Side-chain swaps in a minibinder against CoA pyrophosphatase

The target, CoA pyrophosphatase from Alphaproteobacteria: MDPLESRRAAAVLVPIVLHKPELTVLLTQRTDHLASHAGQIAFPGGKVDQDDRDALAAALRETREETGLDQTYIEPIGFLDAYLTRVTGFQIVPVVALVRPGFVLSPHEGEVADIFEVPLRFLMSRENHLRHSRQWQGKERYFYAMPYGERYIWGATAGMIMNLYDRLYRAP

The starting minibinder, 71 residues long: SRQLRRIIDAMMKNPIGASVAEDADNQFSGHPDASDREVARYLIELLKPNAGDPTIRRFIAMLEQFLEDNQ

Predicted starting complex, target first:
Amino acid sequence: MDPLESRRAAAVLVPIVLHKPELTVLLTQRTDHLASHAGQIAFPGGKVDQDDRDALAAALRETREETGLDQTYIEPIGFLDAYLTRVTGFQIVPVVALVRPGFVLSPHEGEVADIFEVPLRFLMSRENHLRHSRQWQGKERYFYAMPYGERYIWGATAGMIMNLYDRLYRAP
Amino acid sequence: SRQLRRIIDAMMKNPIGASVAEDADNQFSGHPDASDREVARYLIELLKPNAGDPTIRRFIAMLEQFLEDNQ
Repeated sequence: MDPLESRRAAAVLVPIVLHKPELTVLLTQRTDHLASHAGQIAFPGGKVDQDDRDALAAALRETREETGLDQTYIEPIGFLDAYLTRVTGFQIVPVVALVRPGFVLSPHEGEVADIFEVPLRFLMSRENHLRHSRQWQGKERYFYAMPYGERYIWGATAGMIMNLYDRLYRAP
Repeated sequence: SRQLRRIIDAMMKNPIGASVAEDADNQFSGHPDASDREVARYLIELLKPNAGDPTIRRFIAMLEQFLEDNQ
């Protein structure tokens, strides 16, 4: 018996920036290592290290490393359900946080190509949760996407945003 | 499978391999029922543009062997 395809621990920050009059969510565009692909849009975050006390510590450390966002601006308020990745085998803990405006960002150019903000209202509107498809080797596969201008939010990031929607707007 | 998991673990130690594996997570997001064979074929497709690198060629060969072993 294979008792464990044990999942690797990861954490991301879901950073809701407290702009007036409209809240935003801070996202990154990852640096692309593949010639044929644009970098993926992702929440700041990464693997939980041995030295991290917990998922929150990992999310805060990775956010600072990737974006320069200082944790003094960040107030964690809760967690979403863990997101399980099919290929890499991560269990990702999404940490929802409120972020005070006035921070200064410093993208880590080796890991992050850009940092941007999307209105929370846009991400929480079901009309923007599109069912797109991709043809690959004779198969059509459907997935959720949330296009915001030139930003194509899909995959795991879109899945976590949909889980945020469920937590905020739908009863258990 | 354990065989595929070991290949992906090896890929994750290489920057290109890790990027490919992460892209595959997005491709198969919402599709937990995707077979290991489908995953392996997708990984090969994404690795091929970098097959000039001997390490990337090795990952491709391992994935091709996985497909042979798991028909």

The site includes a target loop running through Arg86, Val87 and Thr88, another bearing His33, Leu34 and His37, and strands that display Arg134, Trp136, Arg141 and Trp154. All structures and outcomes here are computed predictions, with no affinity measurements behind them.

Each round alters the best binder so far, called the incumbent, and is judged against it. Swaps carry forward only when they yield a new incumbent. Residues belong to the binder unless identified as the target's.

What consequence do asparagine in place of Asp25, leucine in place of Ser35 and aspartate in place of Glu38 have for binding?

Prediction: Binding becomes weaker. In helix 2, Asn25 keeps most of its hold on the target loop but loses packing with Val87 and a hydrogen bond to the backbone of Arg86 there. In helix 3, the shorter Asp38 gives up salt bridges to target Lys139 and Arg141. Either loss could matter, while position 35 stays peripheral.

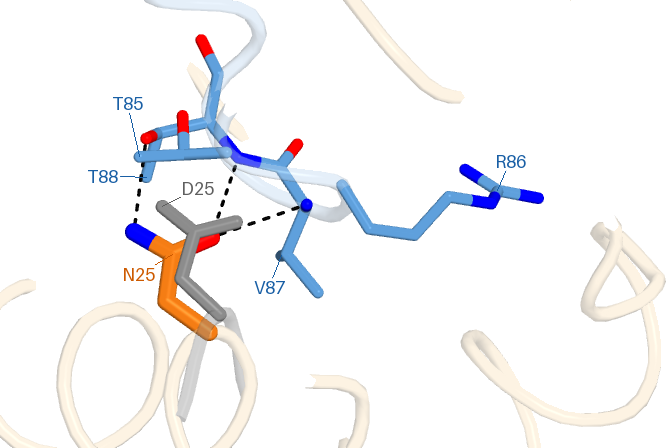
Asparagine (orange) in place of Asp25 (gray), with target Thr85, Arg86, Val87 and Thr88 in blue. Only one of the repeated predictions is pictured each time, with dashes for its possible hydrogen bonds; the discussion ignores those that don't recur across predictions.

Which direction does affinity move with aspartate in place of Ala34?

Prediction: Nowhere; it stays about level. This loop residue keeps its backbone hydrogen bond to target Arg86 and adds salt bridges to target Lys139 and Arg141. However, His31 loses its hydrogen bond to that same Arg141, which may offset the gain.

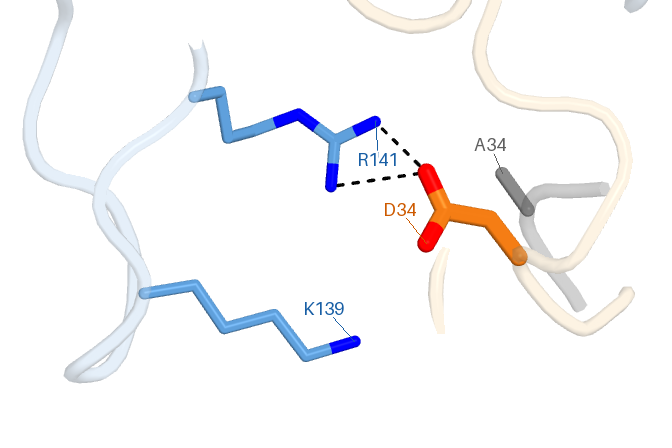
Aspartate in place of Ala34, with target Lys139 and Arg141.

Is the effect of glutamate in place of Gly30 on affinity positive, negative or null?

Prediction: Positive, and this becomes the incumbent. The loop glycine only grazes target Tyr83, whereas glutamate forms a salt bridge with target Arg131, lies against target Phe143 and hydrogen-bonds to the backbone of target Tyr144. Having a side chain here apparently outweighs the loss of a hydrogen bond from Ser29 to target Tyr83.

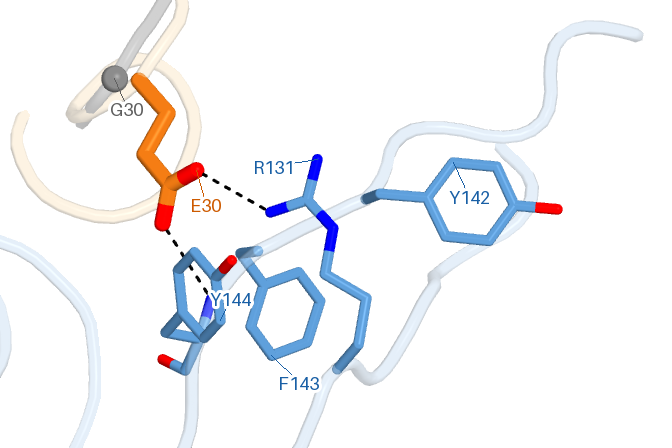
Glutamate in place of Gly30, with target Arg131, Tyr142, Phe143 and Tyr144.

What happens to binding with glutamate in place of Ala21 and tyrosine in place of Val39?

Prediction: It becomes much weaker. Glu21 reaches target Thr88, and Tyr39 in helix 3 adds contact with target Arg86. Yet Ala24 loses its packing against target Val87, and Asp25 its hydrogen bond to that residue's backbone. The larger side chains may unseat helix 2, though neither can be blamed alone.

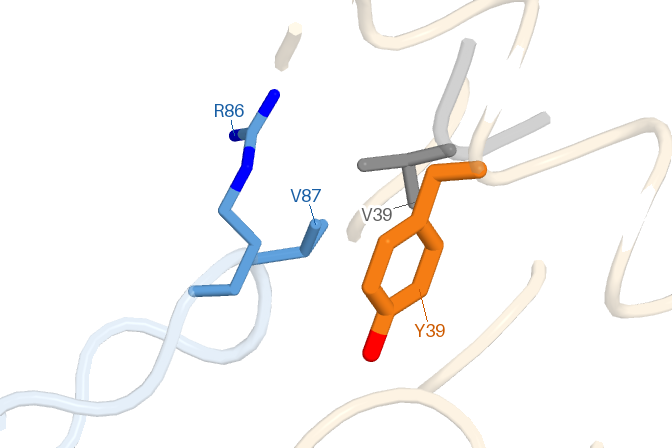
Tyrosine in place of Val39, with target Arg86 and Val87.

Which way does affinity move with methionine in place of Arg5 and glutamate in place of Asp23?

Prediction: It stays roughly put. In helix 1, Met5 drops a hydrogen bond to target Ser6. Glu23 exchanges hydrogen bonds to target His37 and Gln40 for a salt bridge with target Arg134, possibly an even trade.

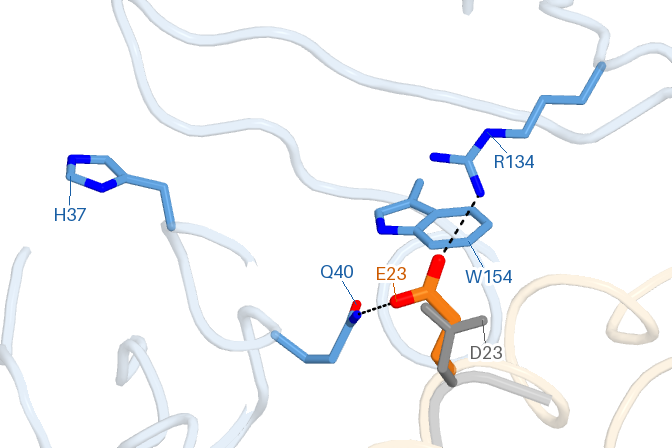
Glutamate in place of Asp23, with target His37, Gln40, Arg134 and Trp154.

Is the effect of arginine in place of Glu22, glutamate in place of Asp25 and tryptophan in place of Tyr42 positive, negative or null?

Prediction: Strongly negative. Position 22 remains marginal, Glu25 still hydrogen-bonds to the target loop, and Trp42 touches target Arg134 as well as Trp136. Arg41 and Glu45 both lose contact with target Trp136. The longer acid or larger ring may strain the fit, but the contacts do not clearly explain so large a drop.

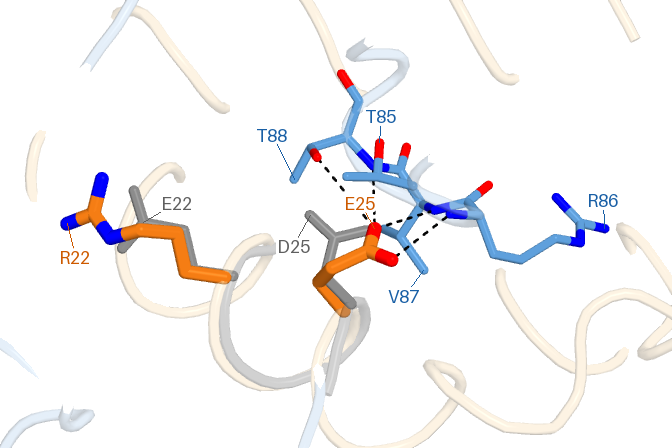
Glutamate in place of Asp25 and arginine in place of Glu22, with target Thr85 through Thr88.

What consequence does glutamate in place of Arg41 have for binding?

Prediction: Essentially none. This helix 3 position trades packing against target Trp136 and Gln137 for a hydrogen bond to the latter, and seems to accept either charge.

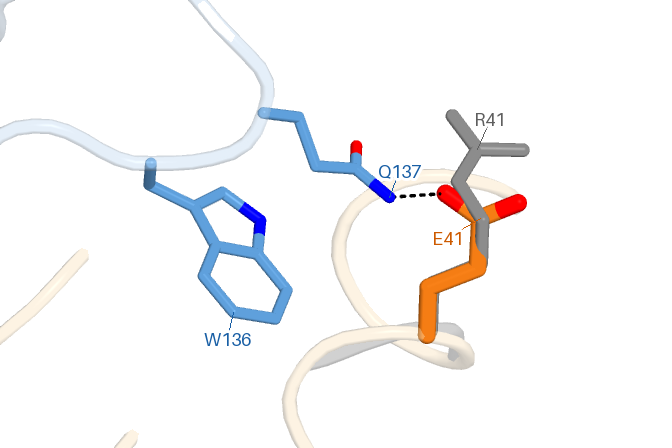
Glutamate in place of Arg41, with target Trp136 and Gln137.

Where does affinity go with phenylalanine in place of Ile8, isoleucine in place of Asp25 and tryptophan in place of Gln27?

Prediction: Sharply downward. The variant cannot be placed reliably on the target, so its contacts are unknown. In the incumbent, Ile8 touches target Val87, Gln27 hydrogen-bonds to target Arg134, and Asp25 to target Val87 and Thr88. An isoleucine side chain cannot form hydrogen bonds, making it a suspect, but this round does not separate the swaps.

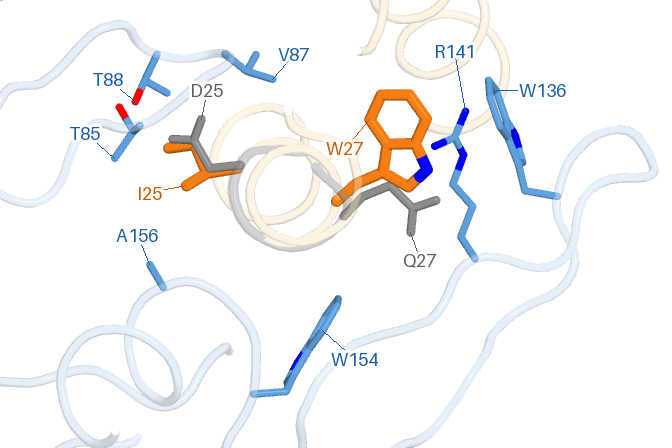
Isoleucine in place of Asp25 and tryptophan in place of Gln27, overlaid on the incumbent's pose, with target residues including Val87, Thr88, Trp136 and Trp154.

Is the effect of aspartate in place of Glu22 positive, negative or null?

Prediction: Null, or nearly so. Both acids merely brush target Thr88, so shortening the side chain has little to disturb.

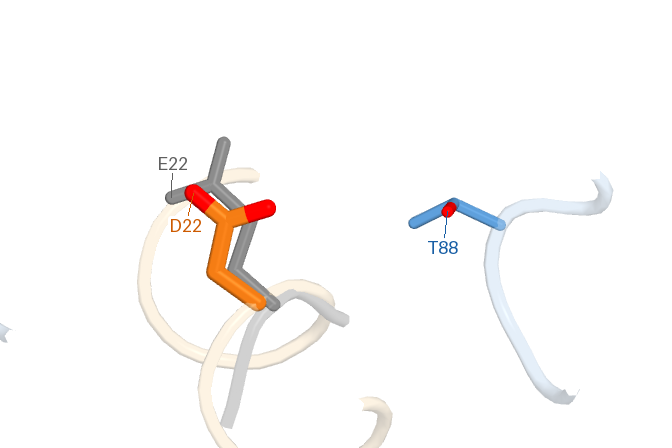
Aspartate in place of Glu22, with target Thr88.

What do alanine in place of Ser19, leucine in place of Ala21 and histidine in place of Asp23 do to binding?

Prediction: Binding becomes stronger, and all three enter the incumbent. Ala19 gives up a hydrogen bond to target Asp32 and nestles against target His33 and Leu34. Leu21 reaches target Thr88, which alanine scarcely meets. His23 replaces hydrogen bonds with packing against target His37, Gln40 and Trp154. A closer fit along helix 2 plausibly explains the shared gain.

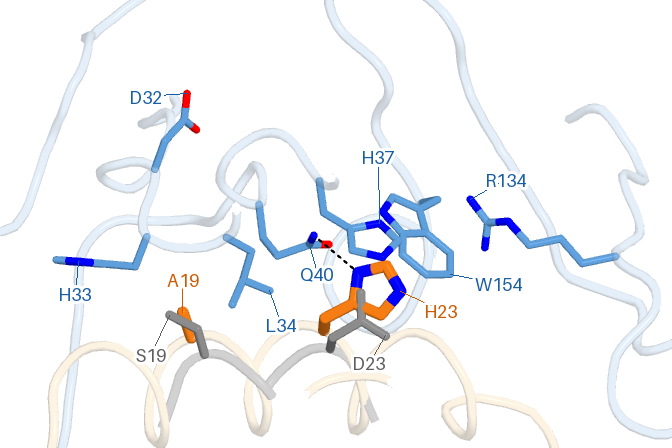
Histidine in place of Asp23 and alanine in place of Ser19, with target residues including His33, Leu34, His37, Gln40 and Trp154.

Which direction does affinity move with methionine in place of Arg5 and lysine in place of Arg41?

Prediction: Nowhere to speak of. Met5 loses a salt bridge to target Glu5 and a hydrogen bond to target Ser6, but also removes a positive charge beside target Arg8, which may compensate. Lys41 largely withdraws from target Trp136 and Gln137.

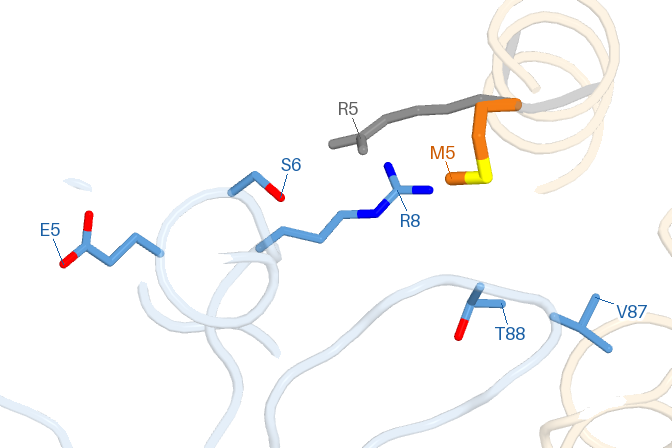
Methionine in place of Arg5, with target Glu5, Ser6, Arg8, Val87 and Thr88.

Is the effect of methionine in place of Arg5, by itself, positive, negative or null?

Prediction: Effectively null. The same polar contacts and likely repulsion disappear, and Met12 parts from target Arg8. The binder's arginine appears to offer little net benefit.

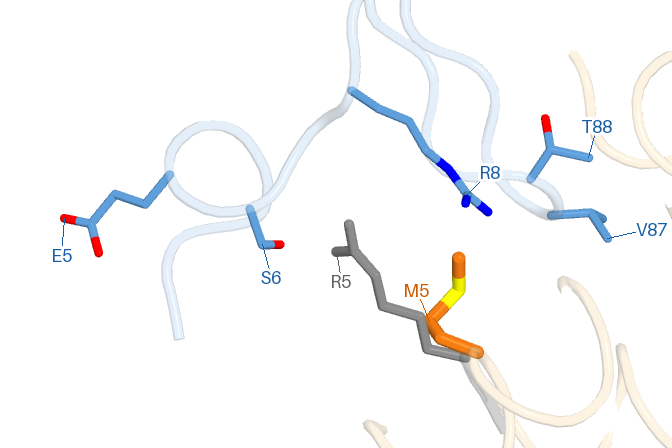
Methionine alone in place of Arg5, with target Glu5, Ser6, Arg8, Val87 and Thr88.

What consequence does glutamate in place of Arg41 have in the present incumbent?

Prediction: Binding is about unchanged. Glu41 keeps a hydrogen bond to target Gln137 but sheds the arginine's packing, and Glu45 loses its hydrogen bond to target Trp136. These contacts look dispensable.

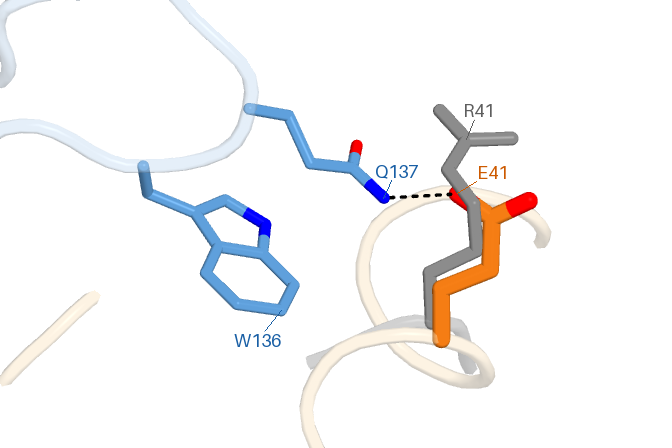
Glutamate in place of Arg41, beside target Trp136 and Gln137.

Which way does affinity move with aspartate in place of both His23 and His31?

Prediction: It holds about steady. Asp23 trades the ring's packing for a hydrogen bond to target Gln40. In the loop, Asp31 gains a salt bridge to target Arg141 but loses a hydrogen bond to the backbone of target Tyr142. The swaps may cancel, or each may matter little.

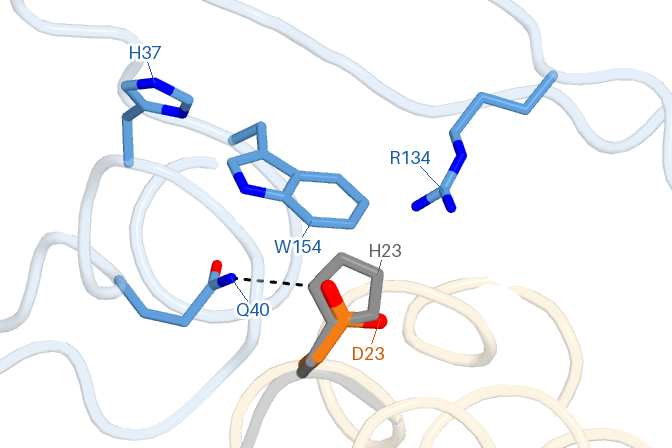
Aspartate in place of His23, with target His37, Gln40, Arg134 and Trp154.

Is the effect of asparagine in place of Pro15 and phenylalanine in place of Gln27 positive, negative or null?

Prediction: Positive, and both join the incumbent. Asn15 touches target His33 just as proline does. Gln27 by now only skims the target, whereas Phe27 settles among target Arg134, Trp136, Arg141 and Trp154. An aromatic ring suits both tryptophans and the flat charged ends of arginines, a plausible explanation, although the swaps are not tested apart. The gain comes despite Glu30 letting go of target Arg131 and Phe143.

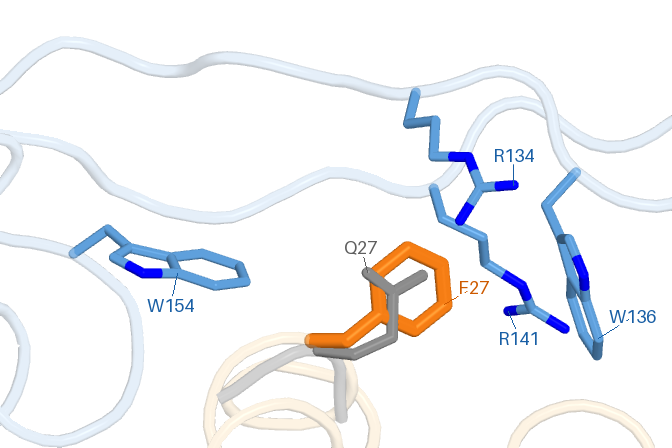
Phenylalanine in place of Gln27, with target Arg134, Trp136, Arg141 and Trp154.

What happens to binding with glycine in place of Ser1 and glutamine in place of Glu45?

Prediction: Little changes. The first residue hardly meets the target in either form. Gln45 in helix 3 rests against target Trp136 instead of hydrogen-bonding to it, and the lost salt bridge to target Arg134 seems expendable.

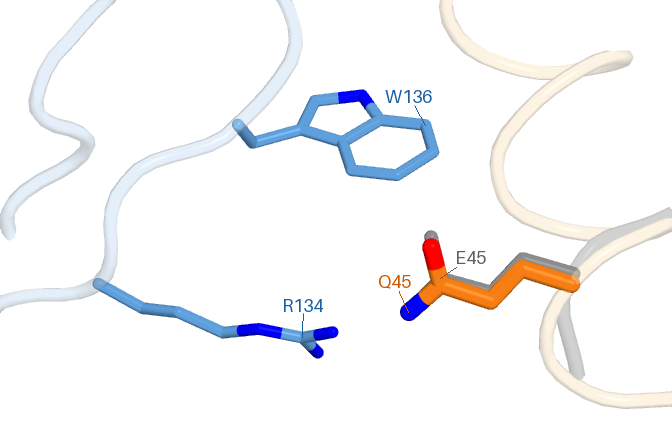
Glutamine in place of Glu45, with target Arg134 and Trp136.

Which direction does affinity move with isoleucine alone in place of Asp25?

Prediction: Steeply downward, and no trustworthy bound arrangement emerges. Asp25 hydrogen-bonds to the backbone of target Val87 and Thr88 and to the threonine's side chain. A short carboxylate is well suited to gathering such donors, and a branched hydrocarbon would probably leave them unsatisfied. Here the damage belongs to this swap alone.

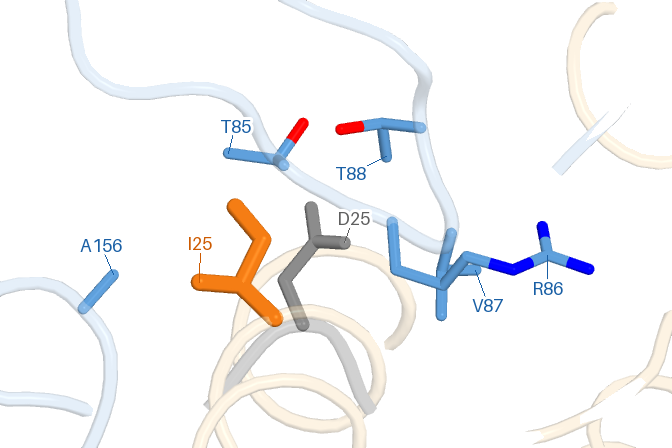
Isoleucine in place of Asp25, overlaid on the incumbent's pose, with target Thr85 through Thr88 and Ala156.

Is the effect of phenylalanine in place of Leu21, leucine in place of Glu22 and isoleucine in place of Glu30 positive, negative or null?

Prediction: Strongly negative. Phe21 adds packing with target Val87, and Ile30 with target Tyr142 and Phe143. But Leu22 forfeits the salt bridge that Glu22 now makes with target Arg30, and His23 slips off target His37. Lost charge pairing or crowding may outweigh the added nonpolar contact.

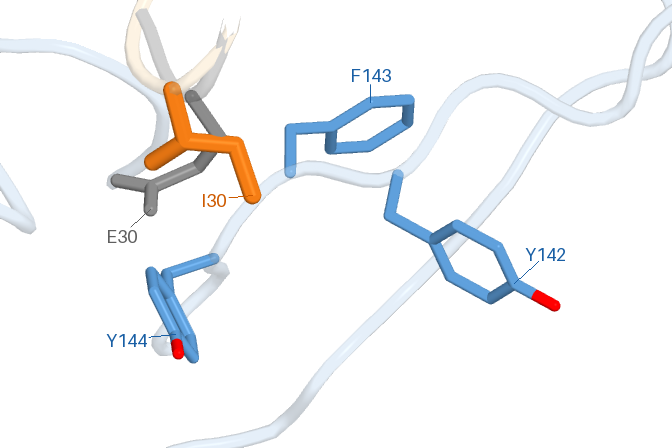
Isoleucine in place of Glu30, with target Tyr142, Phe143 and Tyr144.

The best design overall is the last incumbent: SRQLRRIIDAMMKNNIGAAVLEHADNFFSEHPDASDREVARYLIELLKPNAGDPTIRRFIAMLEQFLEDNQ

It carries Asn15, Ala19, Leu21, His23, Phe27 and Glu30. It is predicted to bind far better than the starting design, and its interface is modelled with confidence.

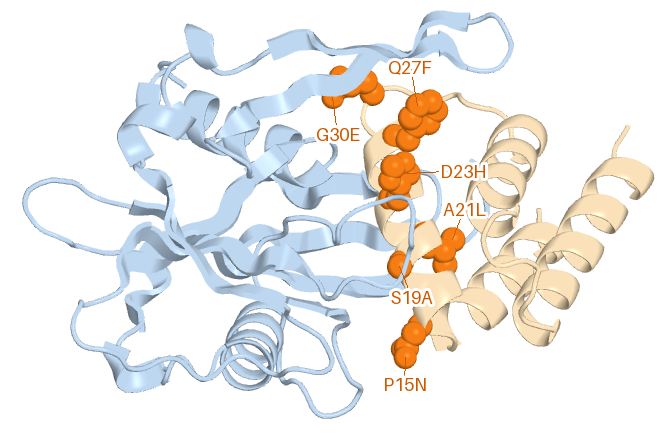
The final complex, with the target pale blue, the binder pale orange and the changed side chains as orange spheres.

What, then, does this target want from a binder? The predictions favor keeping aspartate at position 25, hydrogen-bonded to the target loop at Val87 and Thr88. Every variant that replaces it fares worse, though only isoleucine is tested alone. They also favor glutamate over glycine at 30, within reach of target Tyr144. On the evidence of grouped swaps, they favor phenylalanine at 27 among the target's tryptophans and arginines, and snug packing from alanine at 19, leucine at 21 and histidine at 23, although aspartate at 23 is tolerated alongside Asp31.

Positions 5, 41 and 45 accept the alternatives tried with little predicted change. The predictions discourage combinations that remove the salt bridges of Glu22 or Glu38, or that put large aromatic rings at 21 or 39 beside target Val87. Added contact is favored only where it appears to preserve the fit around Asp25 and its neighbors on helix 2.